# Designing a minibinder for the signal recognition particle 19 kDa protein

The target, the signal recognition particle 19 kDa protein of Thermogladius calderae: MSREYEKRKVVIYPHYIDCSSTRSEGRRVPKSLCVPNPTLEEIEKAARRLGFEVEVEADKKYPRMWRKAGRVVVNKVFSKTRLLKLISMELKKTRG

The starting binder, 73 residues long: PSPGERAELQRKKMETLAKMTIVLRAYLRASRIEREGLAAGDMRTARRARRTMEIYDPMGPALNARDEYLDNQ

The two are predicted to dock like this:
């Protein structure tokens, strides 16, 4: 990995790892790794436990979008797909 | 596949993900040390941390490939 990857970001939406979402609705981890109704705080904490510098961007501009929960932003280190699996695993440890 | 074969496949998948977690944590720790060294003007520490990151760098793609292989079994 080069220094250029350190400037790139990966955006993580809660629906990427949410058991309540189907793949067509945007879930990007398998059901065996998903977490039901993950919060931004839980995702942030999981990413920080892995060692990421984390930025949280809550969506306060769209209050009537009751499903919108904002997003977590981390530096891109590995593939997004694998990163999501690792964050999901870490979050499951926090919950159980 | 039999229930026993499915259980063994799941064990291998979880083992691979656990190894990826270890590599990721080591890489990110070294990255933080490099950043702190550069900010402090400690080039010896920063360069050592960068070399550590380079050691872990090829392990990521190999573990990604294994995770992908296991997903397709």
């Amino acid at each position: 990995m080069s220094r250029e990857y350190e400037k790139r970001k990966v955006v993580i939406y809660p629906h990427y790892i949410d058991c309540s979402s189907t793949r067509s609705e945007g879930r990007r981890v398998p059901k065996s790794l998903c977490v039901p109704n993950p919060t931004l705080e839980e995702i942030e904490k999981a990413a920080r436990r892995l060692g990421f510098e984390v930025e949280v961007e809550a969506d306060k501009k769209y209050p009537r979008m009751w499903r919108k929960a904002g997003r977590v932003v981390v530096n891109k280190v590995f593939s997004k797909t694998r990163l999501l699996k690792l964050i999901s695993m870490e979050l499951k440890k926090t919950r159980g | 596949p039999s229930p026993g074969e499915r259980a063994e496949l799941q064990r291998k998948k979880m083992e691979t993900l656990a190894k990826m977690t270890i590599v990721l944590r080591a890489y990110l720790r070294a990255s933080r040390i490099e950043r702190e060294g550069l900010a402090a003007g400690d080039m010896r520490t920063a360069r050592r941390a960068r070399r550590t990151m380079e050691i872990y760098d090829p392990m990521g793609p190999a573990l990604n490939a294994r995770d992908e292989y296991l997903d397709n079994q």

The site centers on a hydrophobic patch formed by target Leu50, Phe52, Val77, Phe78 and Leu86. The binder's first helix covers it with leucines, while its second helix offers aspartates to target Arg82 and Lys85.

All structures here are computed, and every outcome reflects a predicted interface score, not a measured affinity. Each variant is made from the best design so far, the reference, and compared with it.

1. We begin with Leu24 to Val, Asp67 to Gln and Asp71 to Glu, and the variant ranks lower. In the first helix, Leu24 spans the hydrophobic patch, whereas the shorter valine misses target Leu50 and Val77. In the second, the salt bridges to target Arg82 and Lys85 disappear. Either loss could account for the drop.

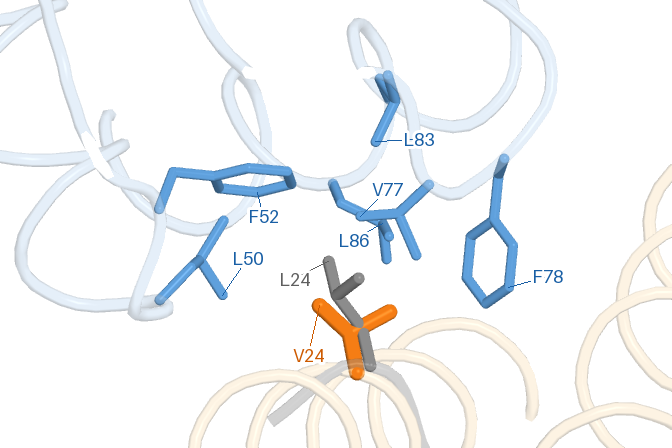
Leu24 to Val, with the old side chain gray, the new one orange, and target residues, including Leu50, Phe52 and Val77, blue. Each close-up shows one of several predicted models, with close polar atoms joined by dashes; the discussion ignores those that don't recur across predictions.

2. Leu24 to Tyr, on its own, underperforms badly in silico. Leucine sits among target Phe52, Phe78 and their neighbors, but with tyrosine the binder cannot be placed reliably. The larger, polar-tipped ring probably does not fit there.

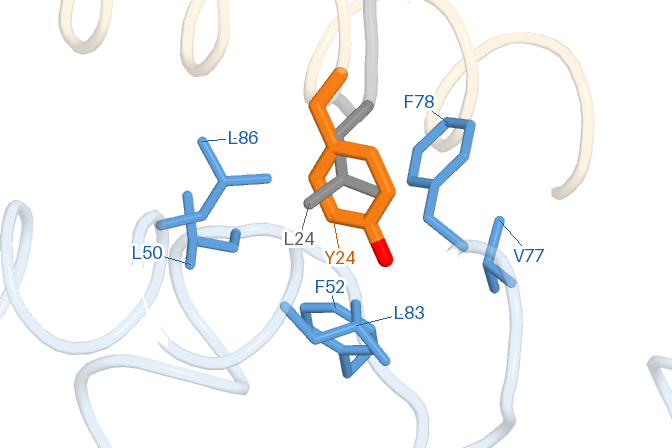
Leu24 to Tyr among target Leu50, Phe52, Phe78 and Leu86.

3. Met20 to Leu, Val23 to Tyr and Asp67 to Glu leave the ranking about level. Leu20 lies against target Arg82 and Leu86 as methionine does, Glu67 preserves the salt bridges to target Arg82 and Lys85, and Tyr23 finds no lasting partner. Swaps that conserve the chemistry at 20 and 67 appear tolerated, but the reference stays.

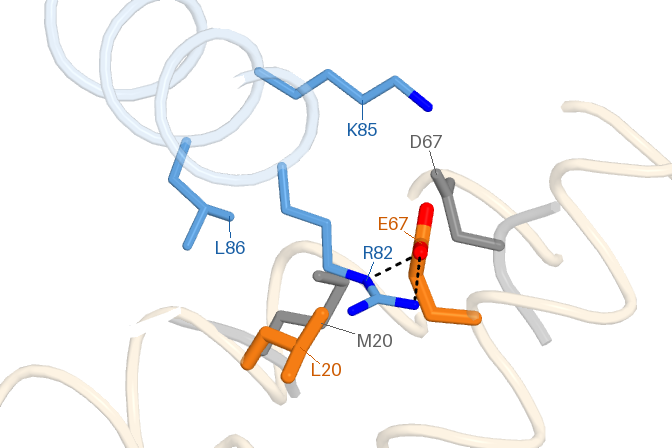
Asp67 to Glu and Met20 to Leu beside target Arg82, Lys85 and Leu86.

4. With Arg25 to Asp, Asp57 to Ile and Glu68 to Thr, we get a much poorer predicted binder. In the reference, Arg25 pairs with target Glu90 and Asp57 hydrogen-bonds to the backbone of target Met1; the variant has no dependable placement. An acid facing Glu90 may be repelled, though we cannot single out one swap.

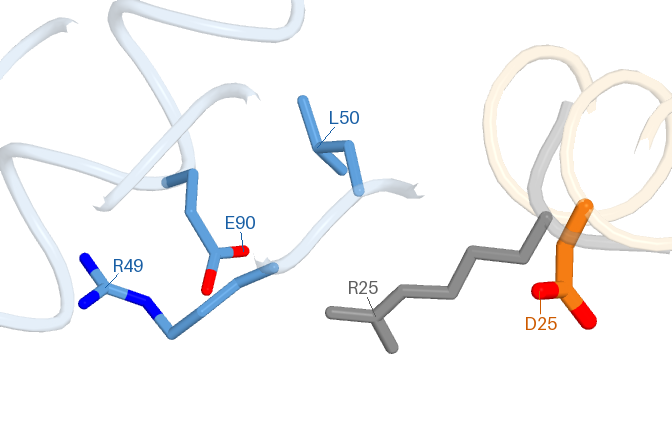
Arg25 to Asp near target Arg49, Leu50 and Glu90.

5. Ala18 to Met, Arg25 to Ile and Tyr27 to Phe together rank far lower, and the binder's position becomes uncertain. Isoleucine cannot form the salt bridge to target Glu90, which may matter. However, the variant also adds bulk near target Met89 and removes a hydroxyl from the ring beside target Val77.

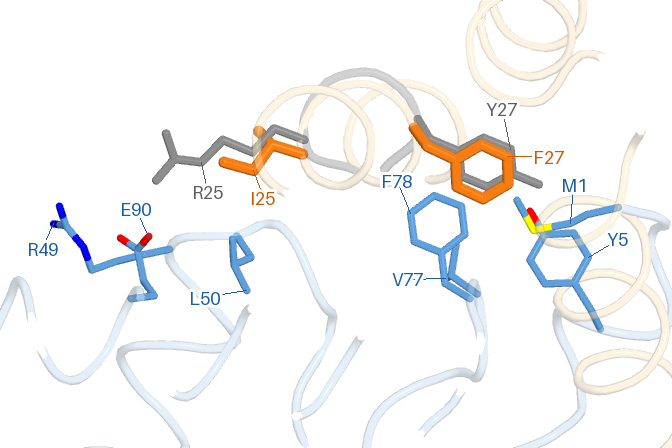
Arg25 to Ile and Tyr27 to Phe, overlaid on the reference pose, with target Met1, Leu50, Val77 and Glu90.

6. Leu24 to Arg is far inferior by the score. No convincing complex emerges, so we can only infer the cause: a long, charged side chain would be costly to bury where leucine meets the target's hydrophobic patch.

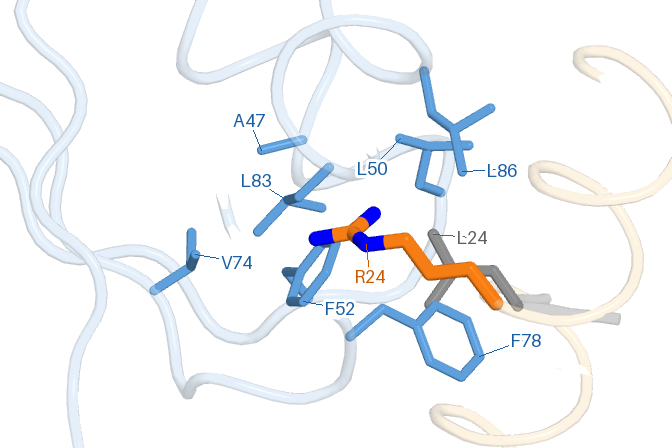
Leu24 to Arg, overlaid on the reference pose, among target Leu50, Phe52, Phe78 and Leu86.

7. Leu17 to Phe underperforms in silico. This first-helix position still touches target Leu33, Lys85 and Met89 but loses Leu86, and binder Asp67 loses its salt bridge to target Arg82. The rigid ring may shift how the helices settle on the target.

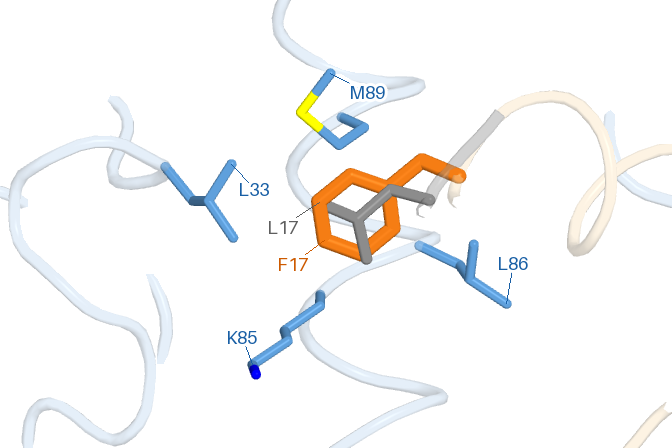
Leu17 to Phe with target Leu33, Lys85, Leu86 and Met89.

8. The variant combining Leu24 to Phe, Leu28 to Ile and Arg50 to Tyr ranks much lower and cannot be docked with confidence. In the reference, these positions meet the target's hydrophobic patch, its Gly51 and Phe52, and its Glu6, respectively. Crowding by a ring at 24 would echo the tyrosine result, but the other swaps may contribute.

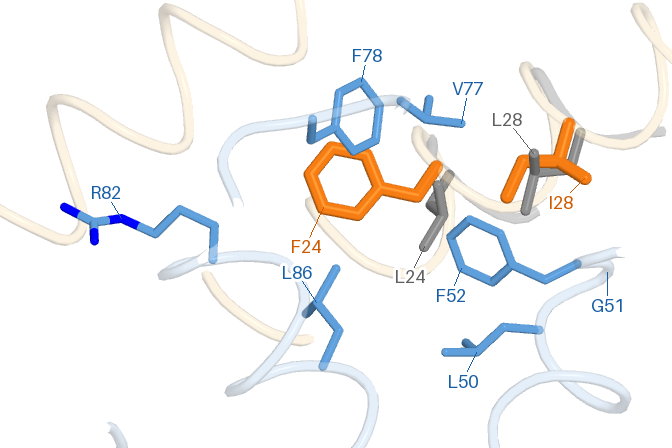
Leu24 to Phe and Leu28 to Ile, overlaid on the reference pose, with target Gly51, Phe52 and Phe78.

9. Leu28 to Glu makes a far poorer predicted binder. Leucine, one helical turn beyond position 24, rests on target Gly51 and Phe52; with glutamate, no trustworthy arrangement is found. A carboxylate seems ill suited to covering that nonpolar surface.

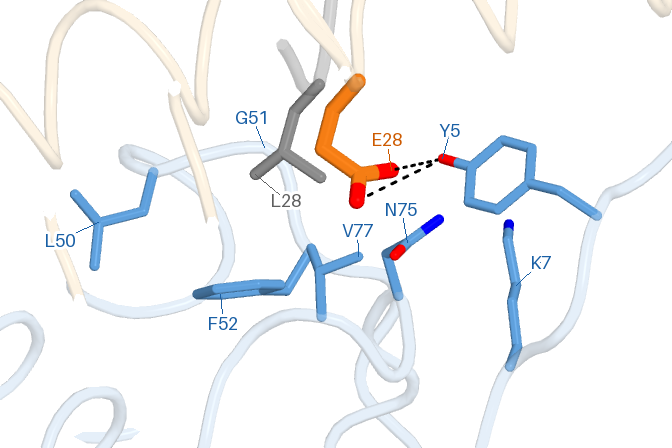
Leu28 to Glu near target Gly51, Phe52 and Val77.

10. Asn64 to Ala outperforms the starting design in silico and becomes the reference. In the second helix, asparagine leans on target Arg82, while alanine only grazes it, and binder Arg50 loses its salt bridge to target Glu6. These contacts do not explain the gain; alanine's preference for helices is one possibility.

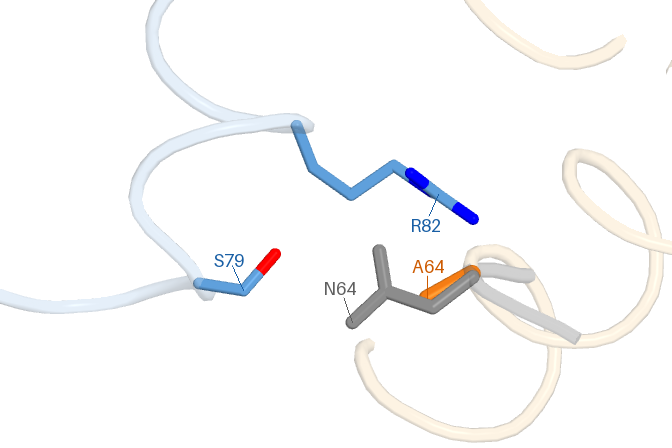
Asn64 to Ala beside target Ser79 and Arg82.

11. Gly60 to Lys is far superior by the score, so we carry it forward with Ala64. Glycine hardly reaches target Phe78, whereas lysine lies against Val77 and Phe78. Binder Tyr27 also gains a hydrogen bond to target Glu6. Lysine's hydrocarbon stem probably covers more of the patch, and replacing glycine may steady the second helix.

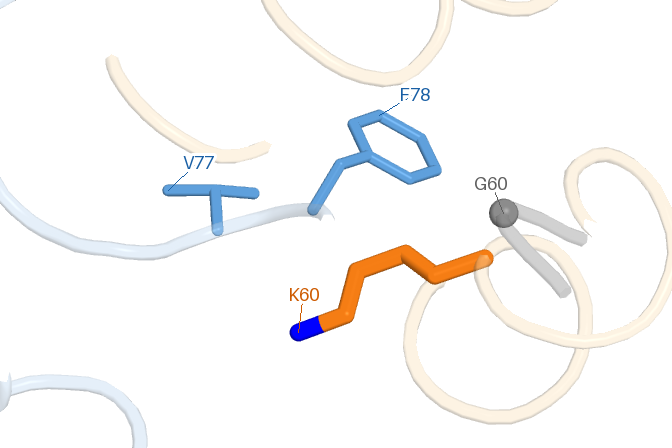
Gly60 to Lys with target Val77 and Phe78.

12. With Ala64 to Val, the design ranks far lower. Valine makes fuller contact with target Phe78 and Arg82, and binder Glu68 gains a salt bridge to that arginine, so the contacts leave the drop unexplained. Perhaps a side chain that branches right beside the backbone sits awkwardly in this helix.

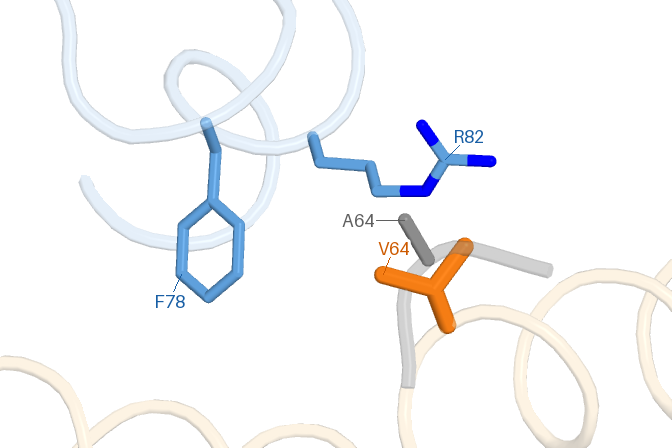
Ala64 to Val beside target Phe78 and Arg82.

13. Glu15 to Ala scores essentially the same and is not retained. Neither side chain at this first-helix position engages the target consistently, which fits the neutral result.

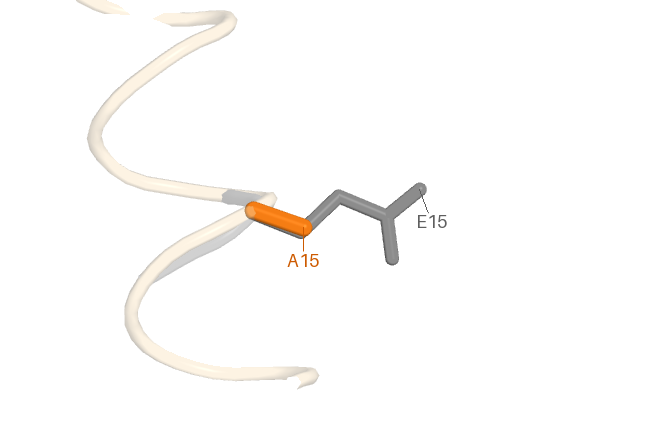
Glu15 to Ala, with no target residue near enough to draw.

14. Met43 to Glu, Met53 to Lys and Asp57 to Asn, all in the second helix, roughly tie with the reference, which stays. Position 43 remains out of contact, and 53 gives up a faint touch on target Glu6. The salt bridge that Asp57 now makes with target Arg3 is lost, as is the hydrogen bond from binder Tyr27, suggesting that the target's N-terminal end contributes little.

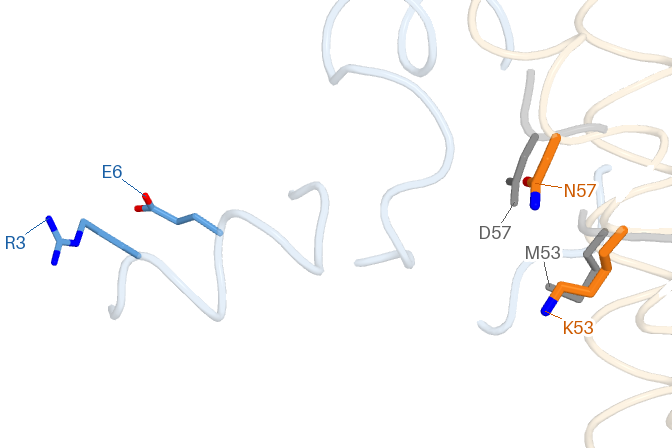
Met53 to Lys and Asp57 to Asn near target Arg3 and Glu6.

15. Asp57 to Asn alone also leaves the ranking about unchanged, and we keep the aspartate. The salt bridge to target Arg3 again vanishes, this time without accompanying swaps, strengthening the inference that it is dispensable.

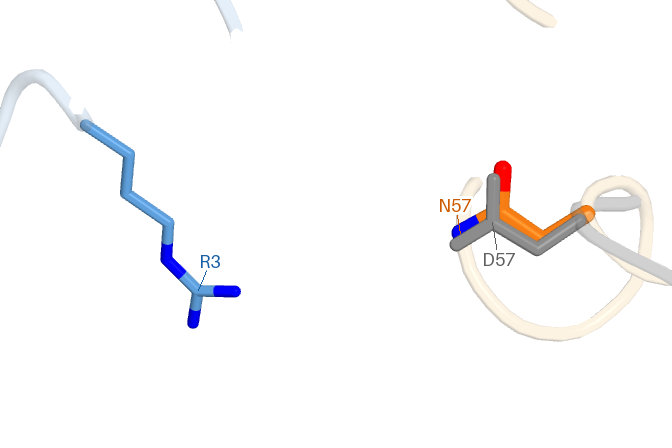
Asp57 to Asn near target Arg3.

16. Thr21 to Asp, Ala64 to Asp and Tyr69 to Glu yield a better predicted binder, and all are kept. Where alanine only brushes the target, Asp64 nestles against Phe78, Ser79 and Arg82, hydrogen-bonding to the backbone and side chain of Ser79. That plausibly helps, though no variant isolates it. Asp21 lands near the like-charged target Glu90, position 69 still has no stable partner, and binder Met14 loses contact with target Leu33 and Met89.

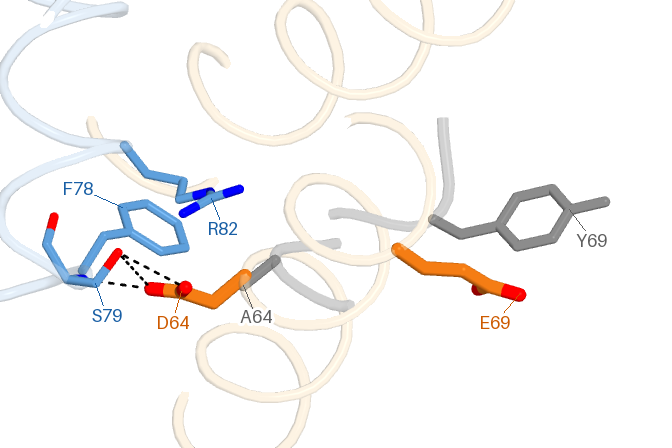
Ala64 to Asp and Tyr69 to Glu, with target Phe78, Ser79 and Arg82.

This last variant is the best overall, ranking far above the start with a confidently predicted interface. Its net changes are Thr21 to Asp, Gly60 to Lys, Asn64 to Asp and Tyr69 to Glu.

The final sequence: PSPGERAELQRKKMETLAKMDIVLRAYLRASRIEREGLAAGDMRTARRARRTMEIYDPMKPALDARDEELDNQ

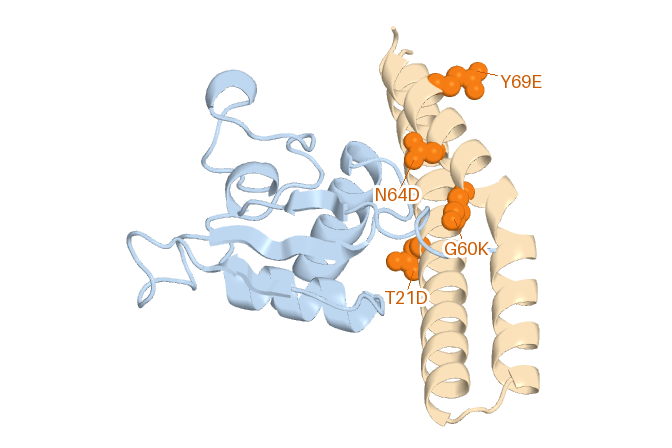
The final complex, with the target pale blue, the binder pale orange, and side chains that differ from the start as orange spheres.

So what does this target want? On the binder's first helix, the predictions favor leucine at 24 in the hydrophobic patch, flanked by leucines at 17 and 28, with methionine or leucine at 20. Arg25, paired with target Glu90, looks worth keeping, although it is never changed alone.

On the second helix, they favor lysine at 60, reaching target Val77, and acids at 67 and 71 facing target Arg82 and Lys85, though the evidence for those acids comes from combined swaps. At 64, alanine ranks above asparagine, and the best design has an aspartate bonded to target Ser79. The predictions argue against rings or arginine at 24, phenylalanine at 17, glutamate at 28 and valine at 64.